# Side-chain edits in a minibinder against a DNA methylase domain protein

The target was a DNA methylase adenine-specific domain-containing protein from Gammaproteobacteria.

Target sequence: MSPETQQLISKALSLIEQSRFRMGTSRFVEAFIDRWAYLQTGLYPAKEEIPAELQPVAFELSHVLSAAMKRDPTSDVLGYVLSMSGFHKKGTNYFPTPPEIGRLMSLIIGSQSSANFYEPCCGSGINAIHWMENLIENHGPEALREASIYLEDIDPLMVKCCMIQLFHYFESRNTTPNMLSIVGIDTLSRRTKNIAYYAEKHSVSAATVAA

Starting minibinder: MSEEARAWLERADELYDRYEEQGAESLTEEELAHLSAAATQAAFATGNPDVIFGHPPISKEEWEELLARLE

This is the structural model for those sequences.
Amino acid sequence: MSPETQQLISKALSLIEQSRFRMGTSRFVEAFIDRWAYLQTGLYPAKEEIPAELQPVAFELSHVLSAAMKRDPTSDVLGYVLSMSGFHKKGTNYFPTPPEIGRLMSLIIGSQSSANFYEPCCGSGINAIHWMENLIENHGPEALREASIYLEDIDPLMVKCCMIQLFHYFESRNTTPNMLSIVGIDTLSRRTKNIAYYAEKHSVSAATVAA
Amino acid sequence: MSEEARAWLERADELYDRYEEQGAESLTEEELAHLSAAATQAAFATGNPDVIFGHPPISKEEWEELLARLE
């Protein structure tokens, strides 16, 4: 992480600190991410409004975070900011998803000839970013254009952070994948999705109504 | 492209016209989110991510060029 990116992150944390008296920093960050994800995807309108006095802070925060992610697209900018704001990964059992489940997901989706990435507890999406960076470095951006990315997390806040961070990554690398699916779901139970984003090449998917 | 997706993009095109003529303040938050969501989907469909975070609007000509590249 460059010194310039560290300065942008320090500025972001300072902006978040300005919310402490009016909302509390954790509540502000959650409302901020909810609103940012909604404004970018058209999905899942934010339930909590940001008070008028904090709206300029939120606007500047989005600018500062976007600048940091554009400057260092392979650093976990949002993951770091969330951890410093009191959000920690919950419910992990320190065990990766069994390979059998990963293979099954690839077969269900039906792409045997494409590069596929599946991660069931994706968090902010940083592992997907590193996988895509490796793919581009080894095979060029056209390989990413043909790759399919499937991400899941039970925490809808993590799913929203993942969307925002991946979108910045795609912009920074001037390409998009064959398919992107990010869902909020318990991987093992496979219960009804509580949040989802889907995009693919050559087709447009209309926004879904928030659950 | 489905009929639902086509209608969704046609509404986004109408919102681009209003945005270009009257500015962002003429749009509600829901209308701005609709416009951004459509631009984001079009970016994935065409492979052009430049418009994902383009809240300074791209020109109407650039938007129409993007739509033309969708089938």
């Amino acid at each position: 992480m460059s010194p310039e990116t560290q300065q942008l992150i320090s500025k972001a944390l300072s902006l978040i600190e300005q919310s402490r008296f009016r909302m509390g920093t954790s509540r502000f960050v959650e409302a901020f991410i909810d609103r940012w994800a909604y404004l970018q995807t058209g999905l899942y309108p934010a339930k909590e409004e940001i008070p008028a006095e904090l709206q300029p802070v939120a606007f500047e925060l989005s600018h500062v975070l976007s600048a940091a992610m554009k400057r260092d697209p392979t650093s976990d900018v949002l993951g770091y900011v969330l951890s410093m704001s009191g959000f920690h990964k919950k419910g992990t059992n320190y065990f990766p998803t069994p390979p059998e489940i990963g293979r099954l997901m690839s077969l269900i989706i039906g792409s045997q000839s494409s590069a596929n990435f599946y991660e069931p507890c994706c968090g902010s999406g940083i592992n997907a970013i590193h996988w895509m960076e490796n793919l581009i470095e080894n095979h060029g951006p056209e390989a990413l254009r043909e790759a399919s990315i499937y991400l899941e997390d039970i925490d809808p806040l993590m799913v929203k952070c993942c969307m925002i961070q991946l979108f910045h990554y795609f912009e920074s690398r001037n390409t998009t994948p064959n398919m992107l699916s990010i869902v909020g779901i318990d991987t093992l139970s496979r219960r009804t999705k509580n949040i989802a984003y889907y995009a693919e090449k050559h087709s447009v998917s209309a926004a879904t109504v928030a659950a | 492209m489905s009929e639902e997706a086509r209608a969704w993009l046609e509404r986004a095109d109408e919102l681009y016209d209003r945005y270009e003529e009257q500015g962002a303040e003429s749009l509600t938050e829901e209308e701005l989110a609709h416009l951004s969501a459509a631009a984001t989907q079009a970016a994935f469909a065409t492979g052009n991510p430049d418009v994902i975070f383009g809240h300074p609007p791209i020109s109407k000509e650039e938007w129409e060029e993007l739509l033309a590249r969708l089938e």

All structures, and the effect of every edit, were inferred from computational predictions rather than measured.

1. Gln41Tyr with Gly47Ser scored far below the starting design, which remained the reference, the best design so far. In binder helix 2, Gln41 had hydrogen-bonded to target Tyr197 and the backbones of Tyr198 and Ser205, whereas loop residue Gly47 had only grazed the target. The mutant could not be placed reliably. A bulky tyrosine probably could not reproduce the bonds of an amide, although the serine may have contributed.

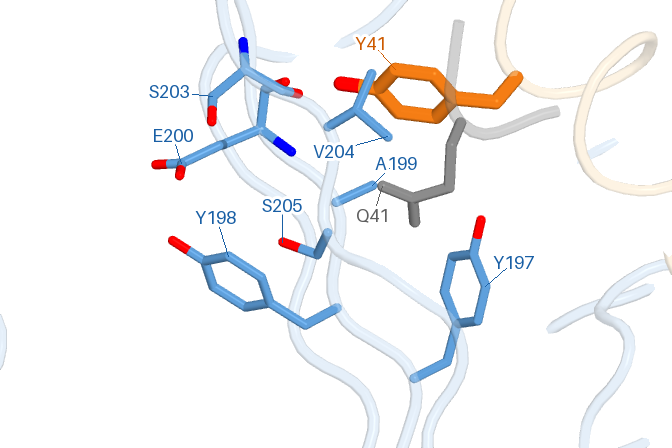
Gln41Tyr overlaid on the reference pose, with the old side chain gray, the new one orange and target residues, including Tyr197, Tyr198 and Ser205, blue. Only one of the repeated predictions is pictured each time, with dashes for its possible hydrogen bonds; only those that persist from model to model count as bonds in the text.

2. Phe53Tyr and Glu71Arg together were predicted to diminish binding severely. In the binder's loop, Phe53 had rested against target Gln40, Phe167 and His168, while the binder's terminal Glu71 had no lasting partner. The added hydroxyl may have fitted poorly at that site, but no dependable model of the complex emerged to confirm this.

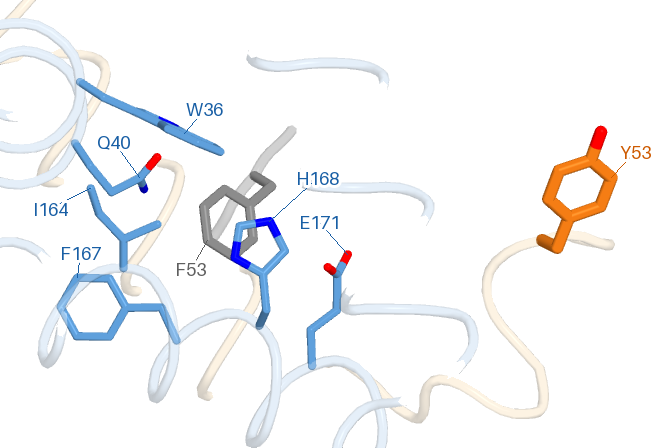
Phe53Tyr overlaid on the reference pose, near target Gln40, Phe167 and His168.

3. The pair Ala33Pro and Ala45Glu was predicted to be strongly deleterious. Both edits lay in binder helix 2, where Ala33 had touched target Tyr38 and Leu39, and Ala45 had nestled against target His202 and Ser203, bonding backbone to backbone with His202. The mutant's position was uncertain. Proline can disrupt a helix and glutamate could crowd a close backbone approach, so either might have been responsible.

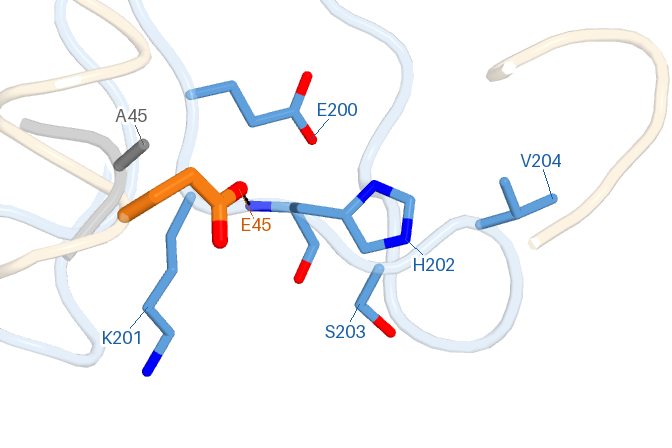
Ala45Glu beside target His202, Ser203 and Val204.

4. The mutant carrying Ile52Phe and Phe53His outperformed the reference in silico and replaced it. Binder Phe52 lost the isoleucine's backbone hydrogen bond to target Gln40 but reached target Phe170 as well as Phe167. Binder His53 kept only glancing contacts, while nearby His55 gained one with target Ser62. Aromatic packing seemed to have passed from position 53 to 52, though neither edit was tested alone.

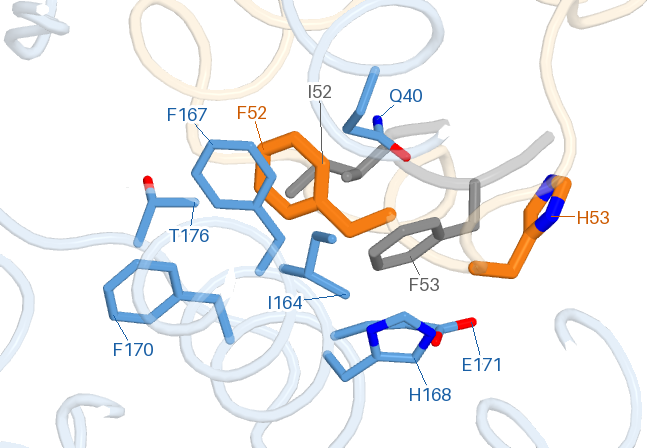
Ile52Phe and Phe53His with target Gln40, Phe167, His168 and Phe170.

5. Combining Glu30Asp, Ala45Glu, Pro49Arg and Pro56Phe was predicted to destabilize the complex greatly. Binder Pro49 had fitted against target Phe170, Glu171 and Asn174 through Thr176, binder Pro56 had met target Leu39, and binder Glu30 had been peripheral. As before with Ala45Glu, no credible arrangement was found. That cast suspicion on the glutamate, but removing the prolines could also have loosened the loop.

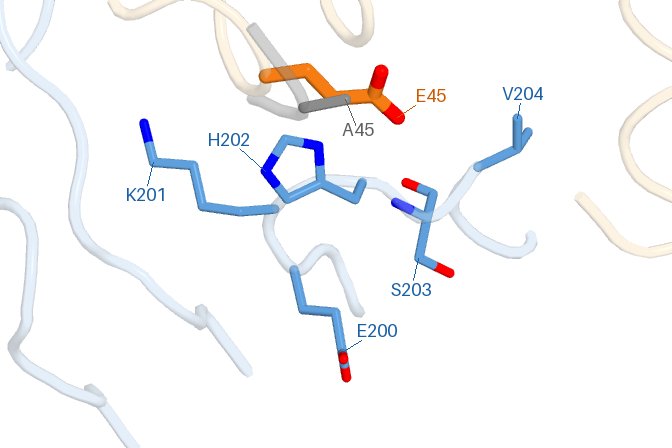
Ala45Glu with the target segment from Glu200 to Val204.

6. Ser36Gly with Asp50Glu was predicted to boost binding greatly, and this mutant became the reference. In binder helix 2, Ser36 had hydrogen-bonded to the backbone of target Leu39, whereas glycine merely brushed target Leu39 and Gln40. Binder residue 50 stayed at the margin, and binder Trp8 gained contact with target Ala207. Removing a side chain may have let the helix settle more comfortably, but the contacts did not explain so large a gain.

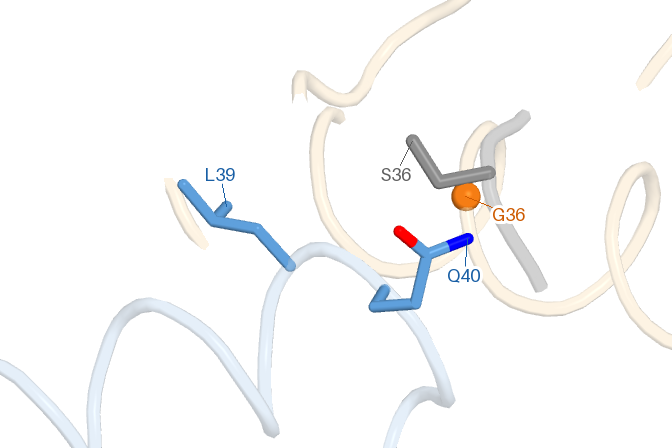
Ser36Gly opposite target Leu39 and Gln40.

7. With Thr40Glu and Gln41Glu, the design scored far below the reference. Binder Thr40 had hydrogen-bonded to target Gln40 and leaned on Phe167, while binder Gln41 had bonded to target Tyr197, Tyr198 and Ser205. No reliable binding mode remained. Carboxylates are costly to bury and cannot donate hydrogen bonds, which probably made them poor replacements for these neutral polar groups.

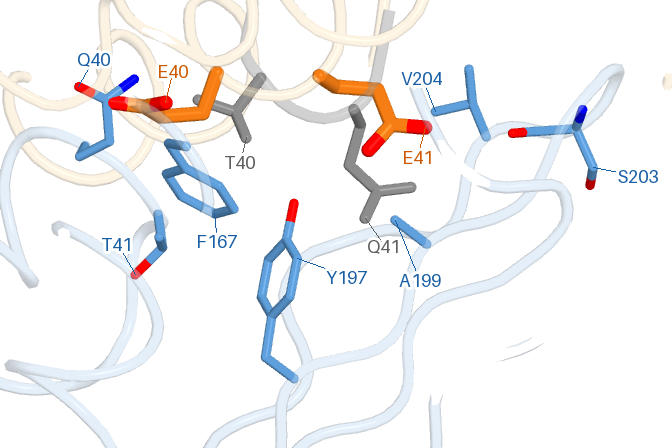
Thr40Glu and Gln41Glu overlaid on the reference pose, near target Gln40, Phe167 and Tyr197.

8. The Leu9Ala and Ala45Leu mutant underperformed in silico by a wide margin. Shortening Leu9 in binder helix 1 removed its contact with target Val204. Binder Leu45 reached Val204 but lost the backbone pairing with target His202. The whole binder shifted, and its Gln41 no longer bonded to target Tyr197. Crowding at position 45, lost packing at position 9, or both could have caused the decline.

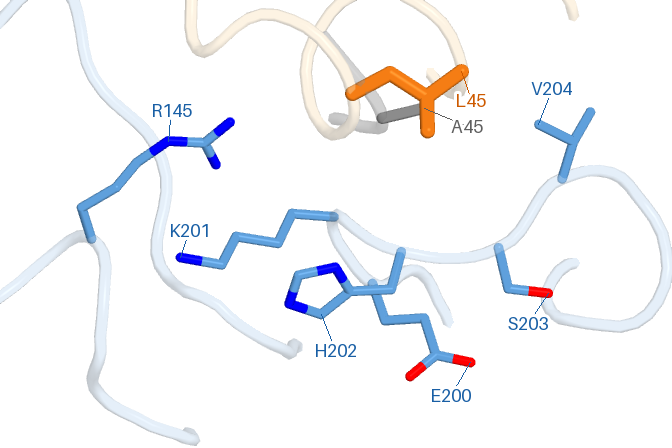
Ala45Leu among target Arg145, His202, Ser203 and Val204.

9. Glu30Ala, Ala43Ser, Val51Phe and Pro56Glu were jointly predicted to stabilize the complex, and all were carried into a new reference. Binder Phe51 reached target Phe167, where valine had made no steady contact. Binder Glu56 exchanged the proline's partners, target Leu39 and Gln40, for Phe59 and His63, hydrogen-bonding to the latter. The backbone of binder Ser43 bonded to target Thr176, while position 30 remained peripheral. These gains apparently outweighed losses such as that between binder Phe52 and target Phe167, but no single edit could be credited.

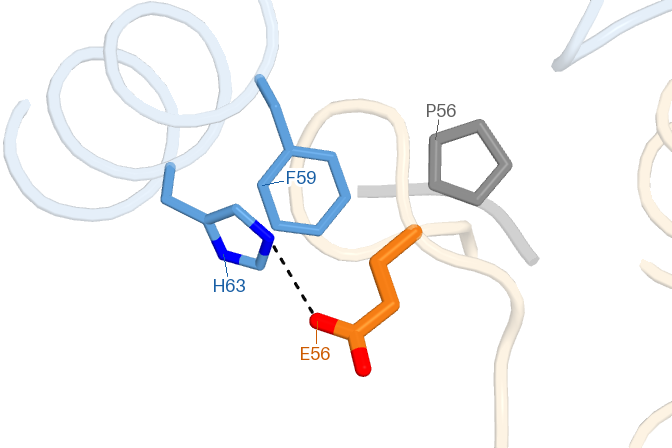
Pro56Glu with target Phe59 and His63, the previous binder overlaid on the new pose.

10. Gly36Ala plus Gln41Ser was predicted to diminish binding sharply. Binder Ala36 made contact with target Gln40. Binder Ser41 kept the hydrogen bond to the backbone of target Ser205 but lost those to Tyr197 and Tyr198. Serine was probably too short to bridge these partners, although the added methyl at position 36 might also have displaced the helix.

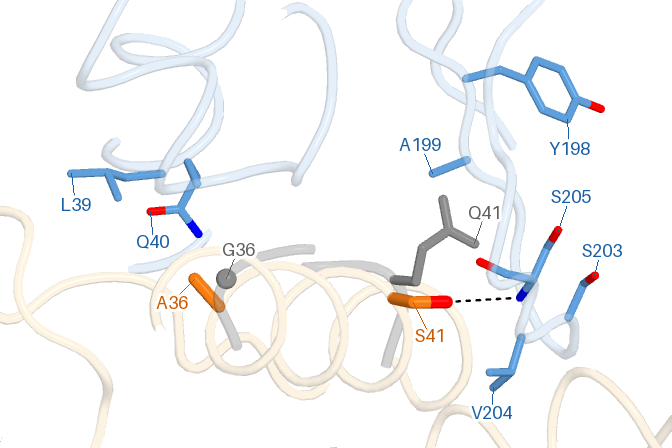
Gly36Ala and Gln41Ser with target Leu39, Gln40, Tyr198 and Ser205.

11. Leu32Phe and His55Leu were predicted to be neutral as a pair, and the reference stood. Binder position 32 only skimmed the target with either side chain. In the binder's loop, Leu55 gave up the histidine's hydrogen bond to target Arg35, retained target Phe32, Trp36, Leu39 and Ser62, and added Ala58 and Phe59. Extra nonpolar packing may have offset the lost polar bond.

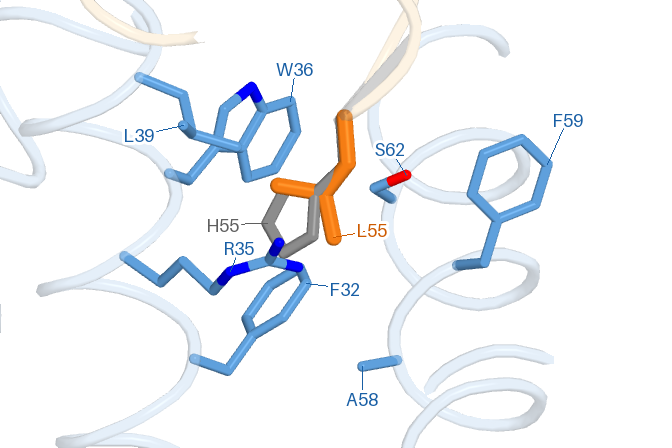
His55Leu among target Phe32, Arg35, Trp36, Leu39 and Ser62.

12. The mutant with Glu29Asp and Phe51Met scored about level with the reference and was not retained. Binder Asp29 preserved the salt bridge to target Arg35 but lay near the like charge of target Glu49. Binder Met51 still met target Phe167 and added packing and a backbone hydrogen bond with Glu171. An aromatic ring therefore seemed unnecessary at position 51.

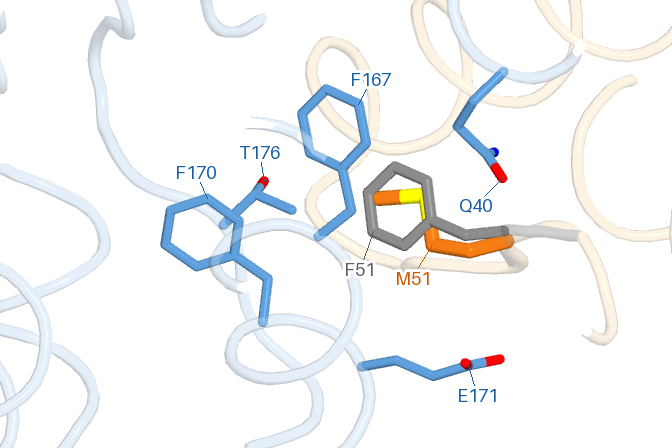
Phe51Met near target Phe167, Phe170 and Glu171.

13. Ser43Ala and His53Phe, both returns to starting residues, left predicted binding essentially unchanged and were not adopted. Binder Ala43 kept the backbone bond to target Thr176, so that bond did not need the serine hydroxyl. Binder Phe53 lay against target His63, Ser66, Ala67 and Lys70, a surface histidine had scarcely reached. The contacts did not reveal why this added packing brought no benefit.

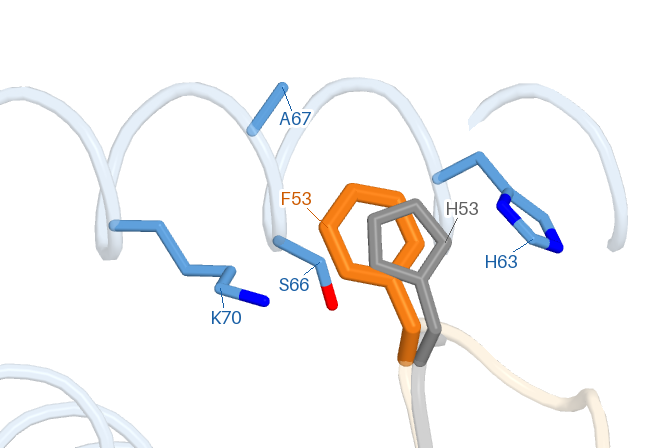
His53Phe beside target His63, Ser66, Ala67 and Lys70.

14. Introducing Phe44Asn and His53Leu was predicted to be highly deleterious. Phe44, in binder helix 2, had filled a largely hydrophobic pocket formed by target Phe167, Phe170, Thr176, Pro177, Leu180 and Ala199. The mutant had no well-defined position on the target. Since binder His53 had made little contact, the likelier cause was the exchange of a buried ring for a small polar amide.

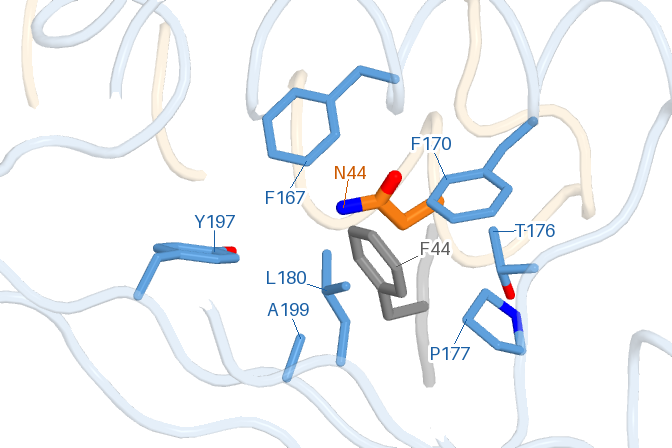
Phe44Asn overlaid on the reference pose, with target Phe167, Phe170, Pro177 and Leu180.

15. Together, Glu29Val, Ala30Thr, Phe51Lys and His55Leu roughly matched the reference in silico, leaving it in place. Binder Val29 lost the salt bridge to target Arg35, while binder Thr30 gained a hydrogen bond to target Tyr38. Binder Lys51 left target Phe167, but the neighbouring Phe52 took up that contact, and binder Leu55 again lay against target Phe32, Trp36 and Leu39. Gains and losses appeared to cancel.

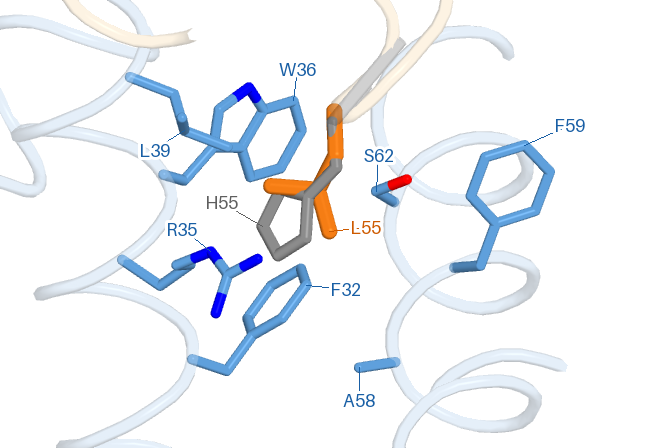
His55Leu with target Phe32, Trp36, Leu39 and Ser62.

16. Phe44Tyr, His53Lys, Glu56Tyr and Leu70Phe in combination were predicted to destabilize the complex severely. Binder Tyr44 stayed in the pocket and hydrogen-bonded to the backbone of target Pro177, but its own backbone lost the bonds to target Arg145 and Thr176. Binder Lys53 and Tyr56 had no steady partners, so the glutamate's hold on target Phe59 and His63 was gone. Phe70, in binder helix 3, still touched target Val204. The changes at positions 44 and 56 were both plausible causes.

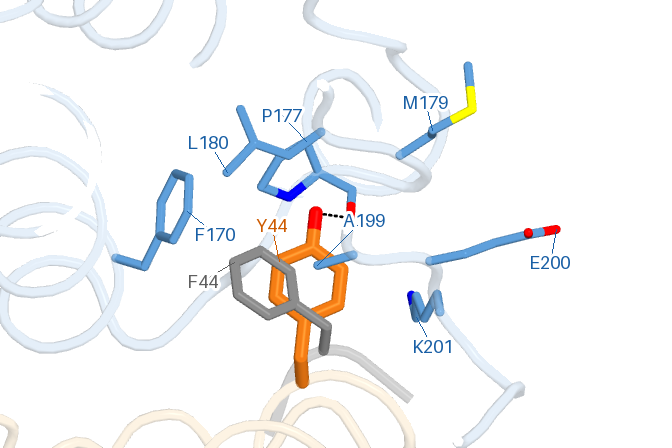
Phe44Tyr among target Phe170, Pro177, Leu180 and Ala199.

17. Glu4Lys, Leu9Met, Glu29Asp and Phe52Leu were predicted to be neutral overall, and the reference was kept. Binder position 4 lost only a faint contact, and Met9 preserved the packing against target Val204. Binder Asp29 again paired with target Arg35 near Glu49, while binder Leu52 held target Leu39 and added Gln40. Retaining the chemical character of the contacting side chains probably accounted for the tolerance.

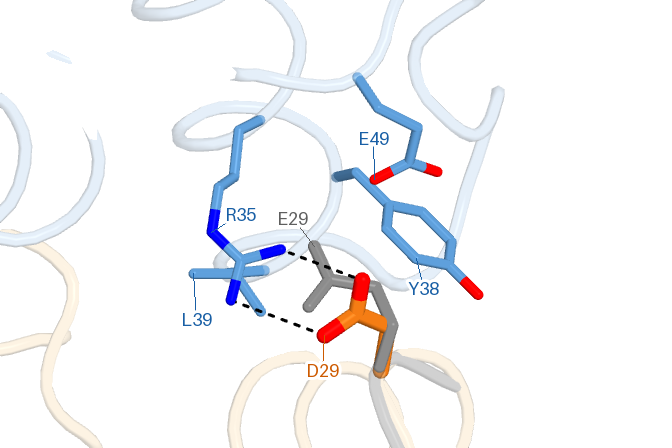
Glu29Asp near target Arg35, Tyr38 and Glu49.

The best design was mutant 9, which scored far above the start and carried Glu30Ala, Ser36Gly, Ala43Ser, Asp50Glu, Val51Phe, Ile52Phe, Phe53His and Pro56Glu.

Final minibinder: MSEEARAWLERADELYDRYEEQGAESLTEAELAHLGAAATQASFATGNPEFFHGHEPISKEEWEELLARLE

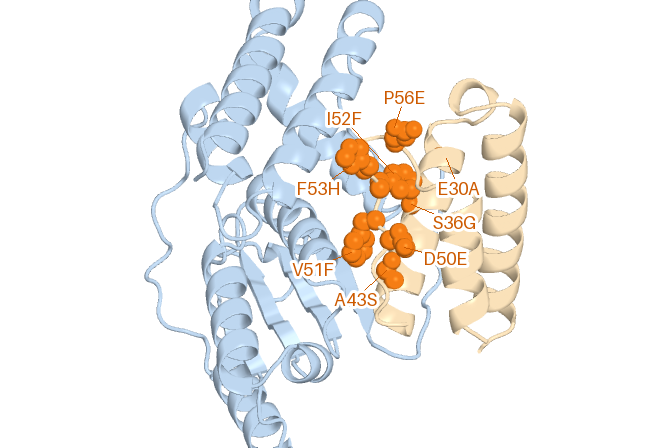
The final complex, with the target pale blue, the binder pale orange and side chains that differ from the start as orange spheres.

Against this target, the predictions favored a binder anchored by helix 2. Its Phe44 filled the hydrophobic pocket around target Phe167, Phe170 and Leu180, its Gln41 offered a long neutral amide to target Tyr197, Tyr198 and Ser205, and its Thr40 bonded to target Gln40. Small residues were favored where the helix ran close to the target: Ala45 against target His202, and Gly36, which arrived together with Glu50, beside target Leu39 and Gln40.

Around this core, the favored designs covered target Val204 with nonpolar side chains at binder positions 8, 9 and 70. In the binder's loop, they kept Pro49 against target Phe170, placed histidine or leucine at 55 against target Phe32 and Trp36, and set Glu56 beside target His63. Binder positions 29, 30, 32, 43, 51 and 52 accepted some variety, and the salt bridge to target Arg35 appeared dispensable.

The predictions disfavored mutants that replaced binder Gln41 or Phe44, enlarged Ala45, put negative charge at positions 40 and 41, introduced proline into helix 2, or placed tyrosine at 53 or an aromatic ring at 56. Each of these edits came with others, so the case for avoidance was strongest at positions 41, 44 and 45, where different substitutions repeatedly accompanied large losses in predicted binding.